A tryptophan on one of the target's helices is the most distinctive residue of this site, which is otherwise built from strands and loops. The target is a gamma-butyrobetaine hydroxylase-like N-terminal domain-containing protein from Pseudomonadota, and the binder is an 86-residue minibinder. All structures and binding effects described here are inferred by computation, not observed in experiments.

Target sequence: MKIPVDIALHKKSRELELVYEDGPVRLSFEYLRVLSPSAEVQGHSPDEAVLQVGKRLVDITGVQVVGNYAIQFTFSDGHDSGIYSWDYLEKLVNERDVLWQQYLDDLAKNGASREPNDPANKPFEEKAAKLKPAHHCSHS

Starting binder sequence: SEVYVPQQWAINIIEEELEKMKKNGGEVEFIAQLMRIVELMIKVAHKNLRKVKDKELRRTFRKEIKELKKLYKRLKKLYKKEKAKQ

A model of the two together, with the target as the first chain:
Amino acid sequence: MKIPVDIALHKKSRELELVYEDGPVRLSFEYLRVLSPSAEVQGHSPDEAVLQVGKRLVDITGVQVVGNYAIQFTFSDGHDSGIYSWDYLEKLVNERDVLWQQYLDDLAKNGASREPNDPANKPFEEKAAKLKPAHHCSHS
Amino acid sequence: SEVYVPQQWAINIIEEELEKMKKNGGEVEFIAQLMRIVELMIKVAHKNLRKVKDKELRRTFRKEIKELKKLYKRLKKLYKKEKAKQ
């Protein structure tokens, strides 16, 4: 387990800075959001994952350390159910180029985009909305 | 603007490792590594304290620096004890 010695949110560039003994790294808020470890995003299995769309301009509006092992972000779109363990953050750092490219490829394959107001994103936004825990009555 | 995250979680982890090593013994190189990490955390907390204006967050960084300095002294004591066994 690699422990950051400093954590900072850079609101202008929309980046999380993680400072390790061997140096700083930065992860965009969008990258964190679209790869949230929340079940709302990852699902129960890989084939249940929900493609996150329109998140180019997402902000982080809250941050809280959970126990000693993880950090929770509140995003400007209301998403707050992702718990990022230090190990998961390390994975996101180490695999950033591959994971980010896979995300861009998934957008292209589905005709979706990073843009908040893209009409092509609507089916994916509706699917994501159905998975939020605040909805206490399912309707099919 | 920048929003900083307090370091109490890291202090807690290092304290847990220190208590394990006090009971079970510890490797000199690992204790030395923890001492370097704590020194870096102190330096970063001082830099953050000079940049941060929020009074509550400044108080938190001052508390963390005090705790980190105490933790460093405890690690150094254990380092000397384990070094003497070599």

The binder's opening residues form a short strand that pairs with the backbone of target Ile7, Leu9 and Lys11. Its first helix sets Trp9 against the target's tryptophan, Trp86, and its second helix crosses target Val5, Asp6 and Glu21. Each round mutates the template, meaning the best design so far, and only a variant that comes out ahead replaces it.

## Round 1: Val3→Phe + Trp9→Lys

The binder mutations Val3→Phe + Trp9→Lys come out far behind in the prediction. In the template, binder Val3 rests against target Leu9 and Lys11, while Trp9 lies in a hydrophobic patch formed by target Ile3, Pro4, Ile7, Val65 and Trp86. The variant cannot be placed reliably on the target. Burying a charge in that patch is plausibly costly, but the bulkier strand residue may share the blame.

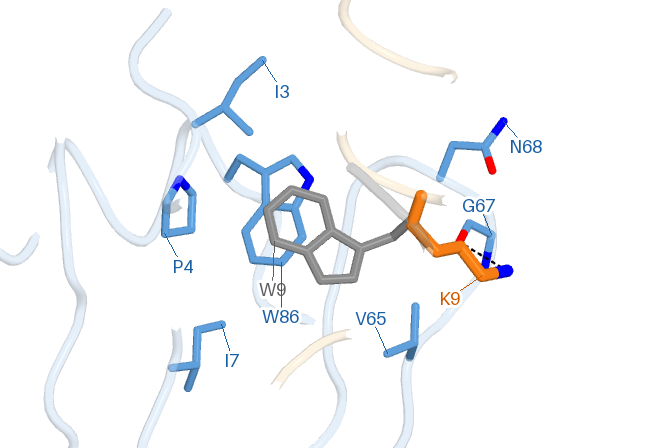
Trp9→Lys, with the old side chain in gray, the new one in orange, and target residues including Ile7, Val65 and Trp86 in blue. In every panel, a dashed line is a polar contact in that particular model; the description keeps to bonds found in a majority of the models.

## Round 2: Trp9→Leu

With Trp9→Leu, the prediction is about level, so the template stays. Leucine still touches target Trp86 but trades the rest of the patch for Tyr69 and Ile71. Binder Ser1 and Glu2 lose their contacts, while binder Asn12 gains a hydrogen bond to the backbone of target Asn68. The gains and losses may roughly cancel.

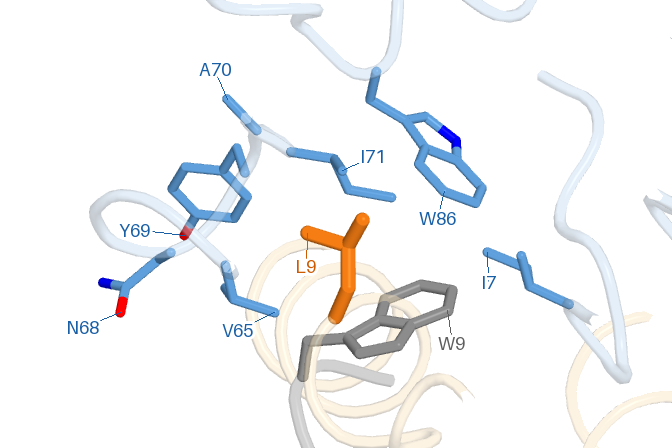
Trp9→Leu beside target Tyr69, Ile71 and Trp86.

## Round 3: Tyr4→Ile

Tyr4→Ile comes out roughly even with the template and is not kept. On the binder's strand, tyrosine covers target Ala8, whereas isoleucine only grazes target Ile7. Beta-branched residues suit strands, which may offset the lost contact.

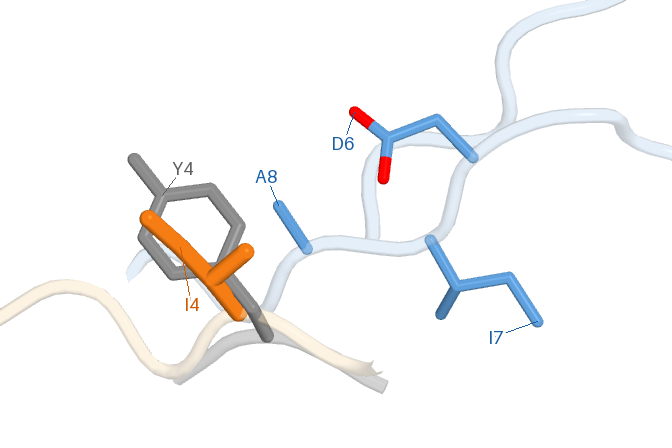
Tyr4→Ile near target Asp6, Ile7 and Ala8.

## Round 4: Arg36→His

The prediction hardly moves for Arg36→His, and arginine stays. Its salt bridge from the second helix to target Glu21 gives way to simple contact by histidine. Binder Gln33 picks up a hydrogen bond to the same glutamate, perhaps compensating.

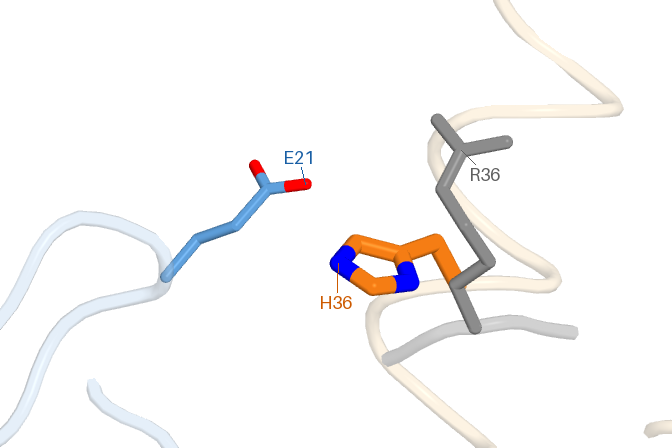
Arg36→His opposite target Glu21.

## Round 5: Ala10→Gly

Ala10→Gly finishes about level and is set aside. This first-helix alanine merely brushes target Ile3, and glycine makes no lasting contact. Glycine usually destabilizes helices, but no clear penalty appears here.

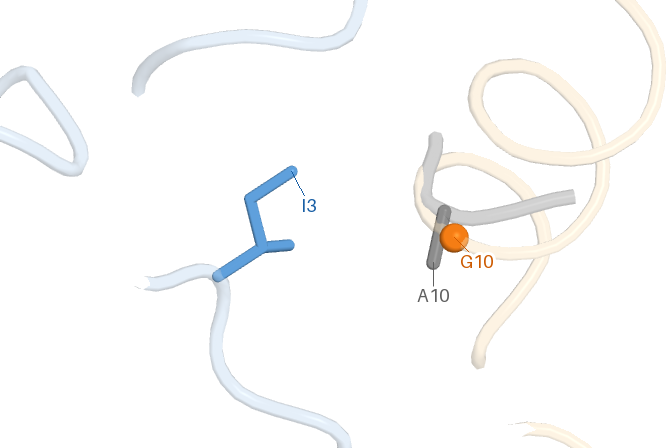
Ala10→Gly next to target Ile3.

## Round 6: Leu40→Val

Neither ahead nor behind in the prediction, Leu40→Val leaves the template unchanged. Leucine reaches from the second helix to target Val5 and Glu21, which the shorter valine scarcely meets. Binder Ile37 now contacts that glutamate and may take up the slack.

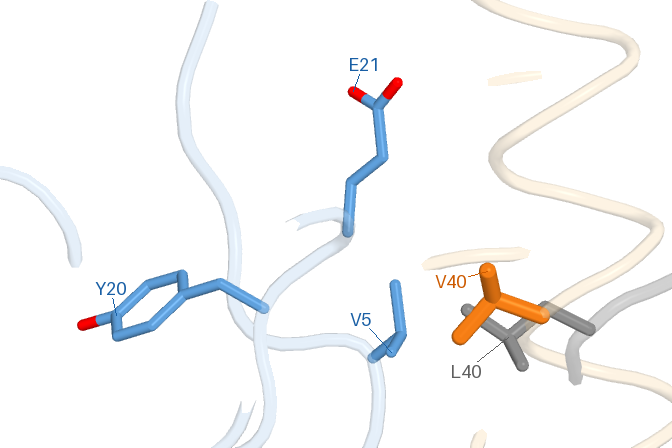
Leu40→Val facing target Val5, Tyr20 and Glu21.

## Round 7: Trp9→Gln

Trp9→Gln comes out behind in the prediction and is dropped. Glutamine touches target Val65, Asn68 and Trp86 and hydrogen-bonds to the backbone of Gly67 and Ala70, but gives up target Ile3, Pro4 and Ile7. The new polar bonds apparently do not repay the loss of a large nonpolar surface.

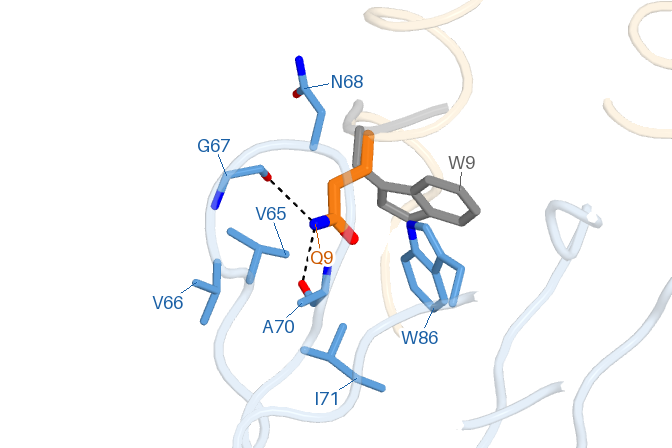
Trp9→Gln among target Val65, Gly67, Asn68, Ala70 and Trp86.

## Round 8: Val44→Arg

Val44→Arg comes out ahead in the prediction and enters the template. On the second helix, valine offers only a nonpolar surface to the negatively charged target Asp6. Arginine keeps that contact, adds a salt bridge to the aspartate and extends to target Val19. Its charged tip and long hydrocarbon stem probably both suit this mixed surface.

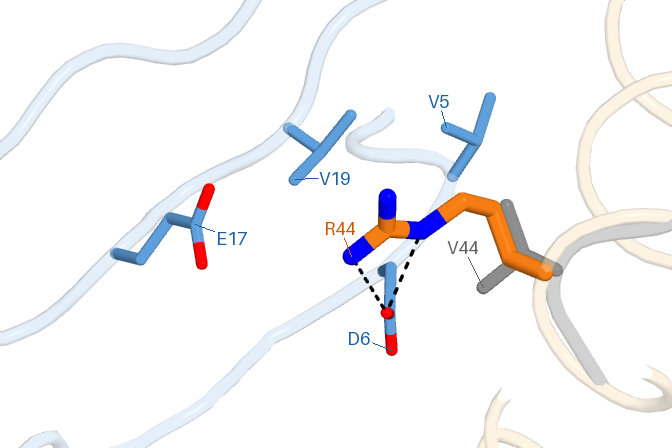
Val44→Arg with target Asp6, Glu17 and Val19.

## Round 9: Tyr4→Met

Against the new template, Tyr4→Met falls behind, so tyrosine remains. Like isoleucine earlier, methionine leaves target Ala8 and only skims target Ile7, so that change alone is unlikely to explain the result. This time binder Val5 also loses its side-chain contact with target Ile7, suggesting a less well-seated strand.

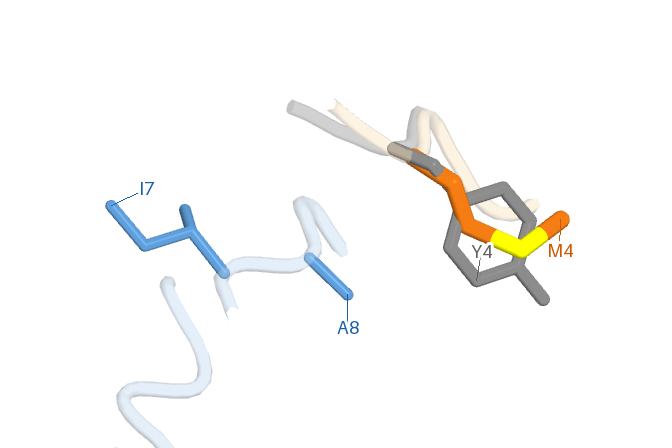
Tyr4→Met alongside target Ile7 and Ala8.

## Round 10: Trp9→Met

The prediction puts Trp9→Met far behind the template. Methionine retains target Val65 and Trp86 but exchanges Pro4, Ile7 and Asn68 for Ala70 and Ile71, and binder Tyr4 comes away from target Ala8. A slender, flexible chain may fill the patch poorly. However, leucine shifts similarly in the earlier template without penalty, and the contacts do not explain so large a difference.

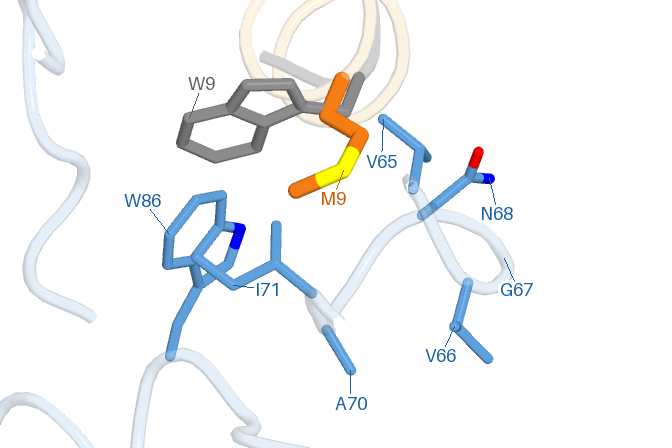
Trp9→Met near target Val65, Ala70, Ile71 and Trp86.

## Round 11: Glu16→Ala + Met41→Tyr

Together, Glu16→Ala + Met41→Tyr come out far behind, and neither is kept. In the template, Glu16 on the first helix lightly touches target Asn68, and Met41 on the second leans on target Val5. The variant yields no trustworthy model of the complex. A rigid ring may crowd the space that methionine fits, though the two mutations cannot be judged separately.

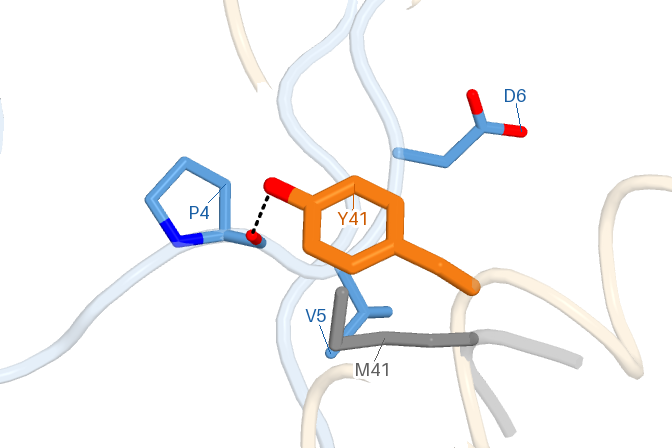
Met41→Tyr with target Pro4, Val5 and Asp6.

## Round 12: Leu40→Ala

Leu40→Ala is essentially tied with the template, which keeps its leucine. Alanine still meets target Val5 but no longer reaches target Glu21, while binder Val5 gains contact with target Ile71. Taken with the earlier valine variant, this suggests that bulk matters little at binder position 40.

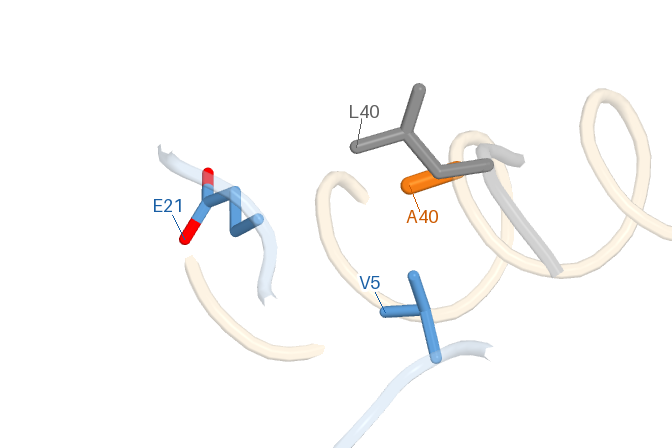
Leu40→Ala across from target Val5 and Glu21.

## Round 13: Ile37→Val + Met41→Gln

The pair Ile37→Val + Met41→Gln lands behind in the prediction and is discarded. Both sit on the second helix, where position 37 makes only glancing contact before and after. Glutamine stays against target Val5 and hydrogen-bonds to the backbone of target Pro4, but binder Tyr4 and Trp9 lose touch with target Ala8 and Asn68, respectively. A polar amide may be costly beside a nonpolar valine, although neither mutation is tested alone.

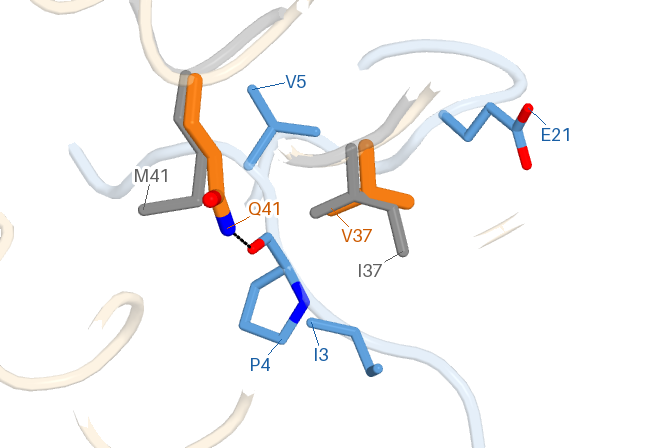
Ile37→Val + Met41→Gln beside target Ile3, Pro4, Val5 and Glu21.

## Round 14: Trp9→Tyr

With Trp9→Tyr, the design comes out ahead and becomes the template, retaining Arg44. Tyrosine preserves the contacts with target Pro4, Ile7, Val65, Asn68 and Trp86, reaches target Ile3, and hydrogen-bonds to the Pro4 backbone. Binder Ile13 also gains contact with target Tyr69. The likely advantage is a ring that spans the patch while presenting a well-placed hydroxyl. Tryptophan makes a similar bond in some level variants, so the bond alone may not be the reason.

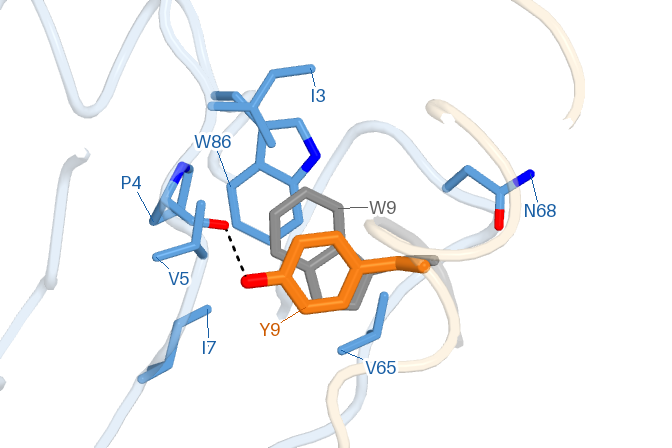
Trp9→Tyr amid target Ile3, Pro4, Ile7, Val65, Asn68 and Trp86.

## Round 15: Ile13→Leu

Ile13→Leu makes little difference to the prediction and is not carried forward. From the first helix, both isomers touch target Ile3 and Asn68. Leucine loses target Tyr69, which suggests that this contact is dispensable.

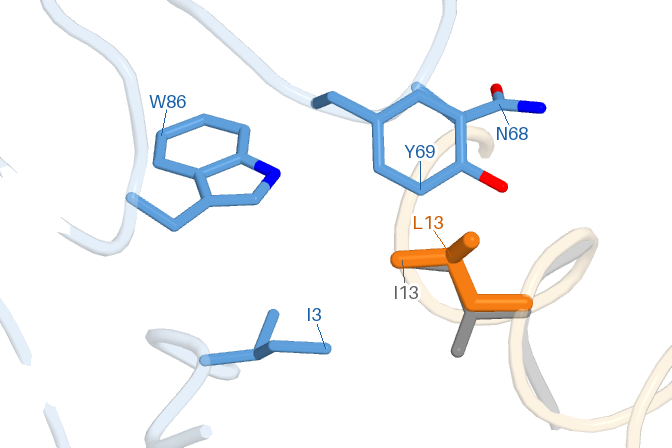
Ile13→Leu near target Ile3, Asn68 and Tyr69.

## Round 16: Ile37→Met + Glu39→Lys

The prediction places Ile37→Met + Glu39→Lys ahead, and both second-helix mutations join the template. Isoleucine rests on target Glu21, whereas the longer methionine also reaches target Met1, Ile3 and Val5. Binder position 39 has no persistent target contact as either residue. Elsewhere, binder Gln7 gains a hydrogen bond to target Asp6, and binder Gln33 loses one to target Glu21. Broader hydrophobic contact is a plausible explanation, but the charge reversal could also help near this acidic surface, so neither mutation earns sole credit.

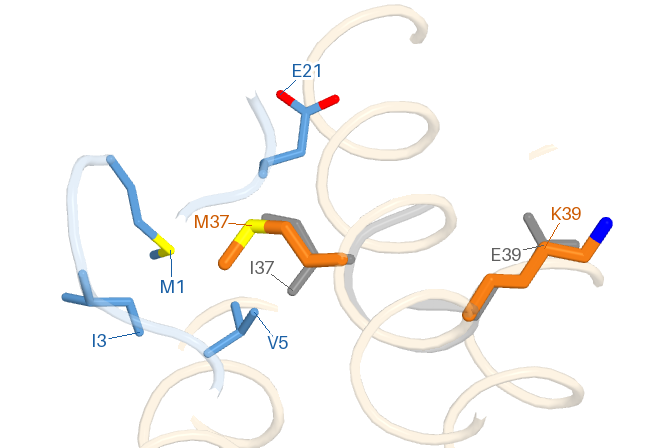
Ile37→Met + Glu39→Lys with target Met1, Ile3, Val5 and Glu21.

## The resulting design

The best design overall carries Trp9→Tyr + Ile37→Met + Glu39→Lys + Val44→Arg. It comes out far ahead of the start in the prediction, with a confidently modelled interface.

Final binder sequence: SEVYVPQQYAINIIEEELEKMKKNGGEVEFIAQLMRMVKLMIKRAHKNLRKVKDKELRRTFRKEIKELKKLYKRLKKLYKKEKAKQ

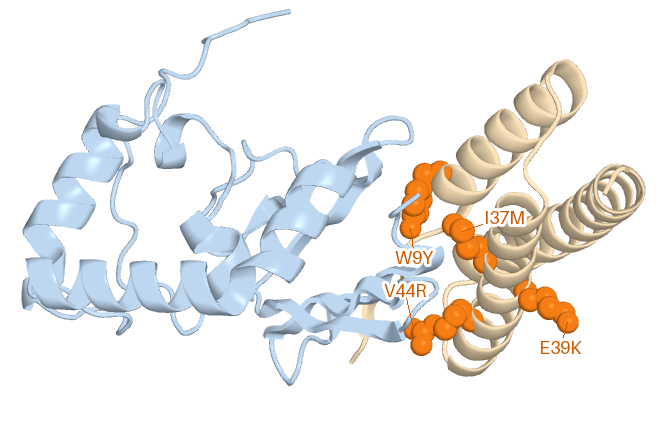
The whole final complex, with the target in pale blue, the binder in pale orange and the side chains that differ from the start as orange spheres.

The predictions favor a binder that pairs its opening strand with the target backbone from Ile7 to Lys11 and fills the patch beside target Trp86 from position 9. Tyrosine does best there, combining an aromatic ring with a hydrogen bond to target Pro4. On the second helix, they favor arginine at position 44, which in the final model forms salt bridges with target Asp6 and Glu17. They also favor flexible, nonpolar methionines at binder positions 37 and 41 around target Val5, along with lysine at 39, though this evidence comes only from paired mutations.

Binder positions 10, 13, 36 and 40 tolerate the substitutions tried, and position 4 accepts tyrosine or isoleucine. The predictions disfavor methionine at 4 and glutamine or methionine at 9, as well as the pairs that put phenylalanine at 3 with lysine at 9, or tyrosine or glutamine at 41. Overall, they favor polar interactions that add to nonpolar contact over those that replace it.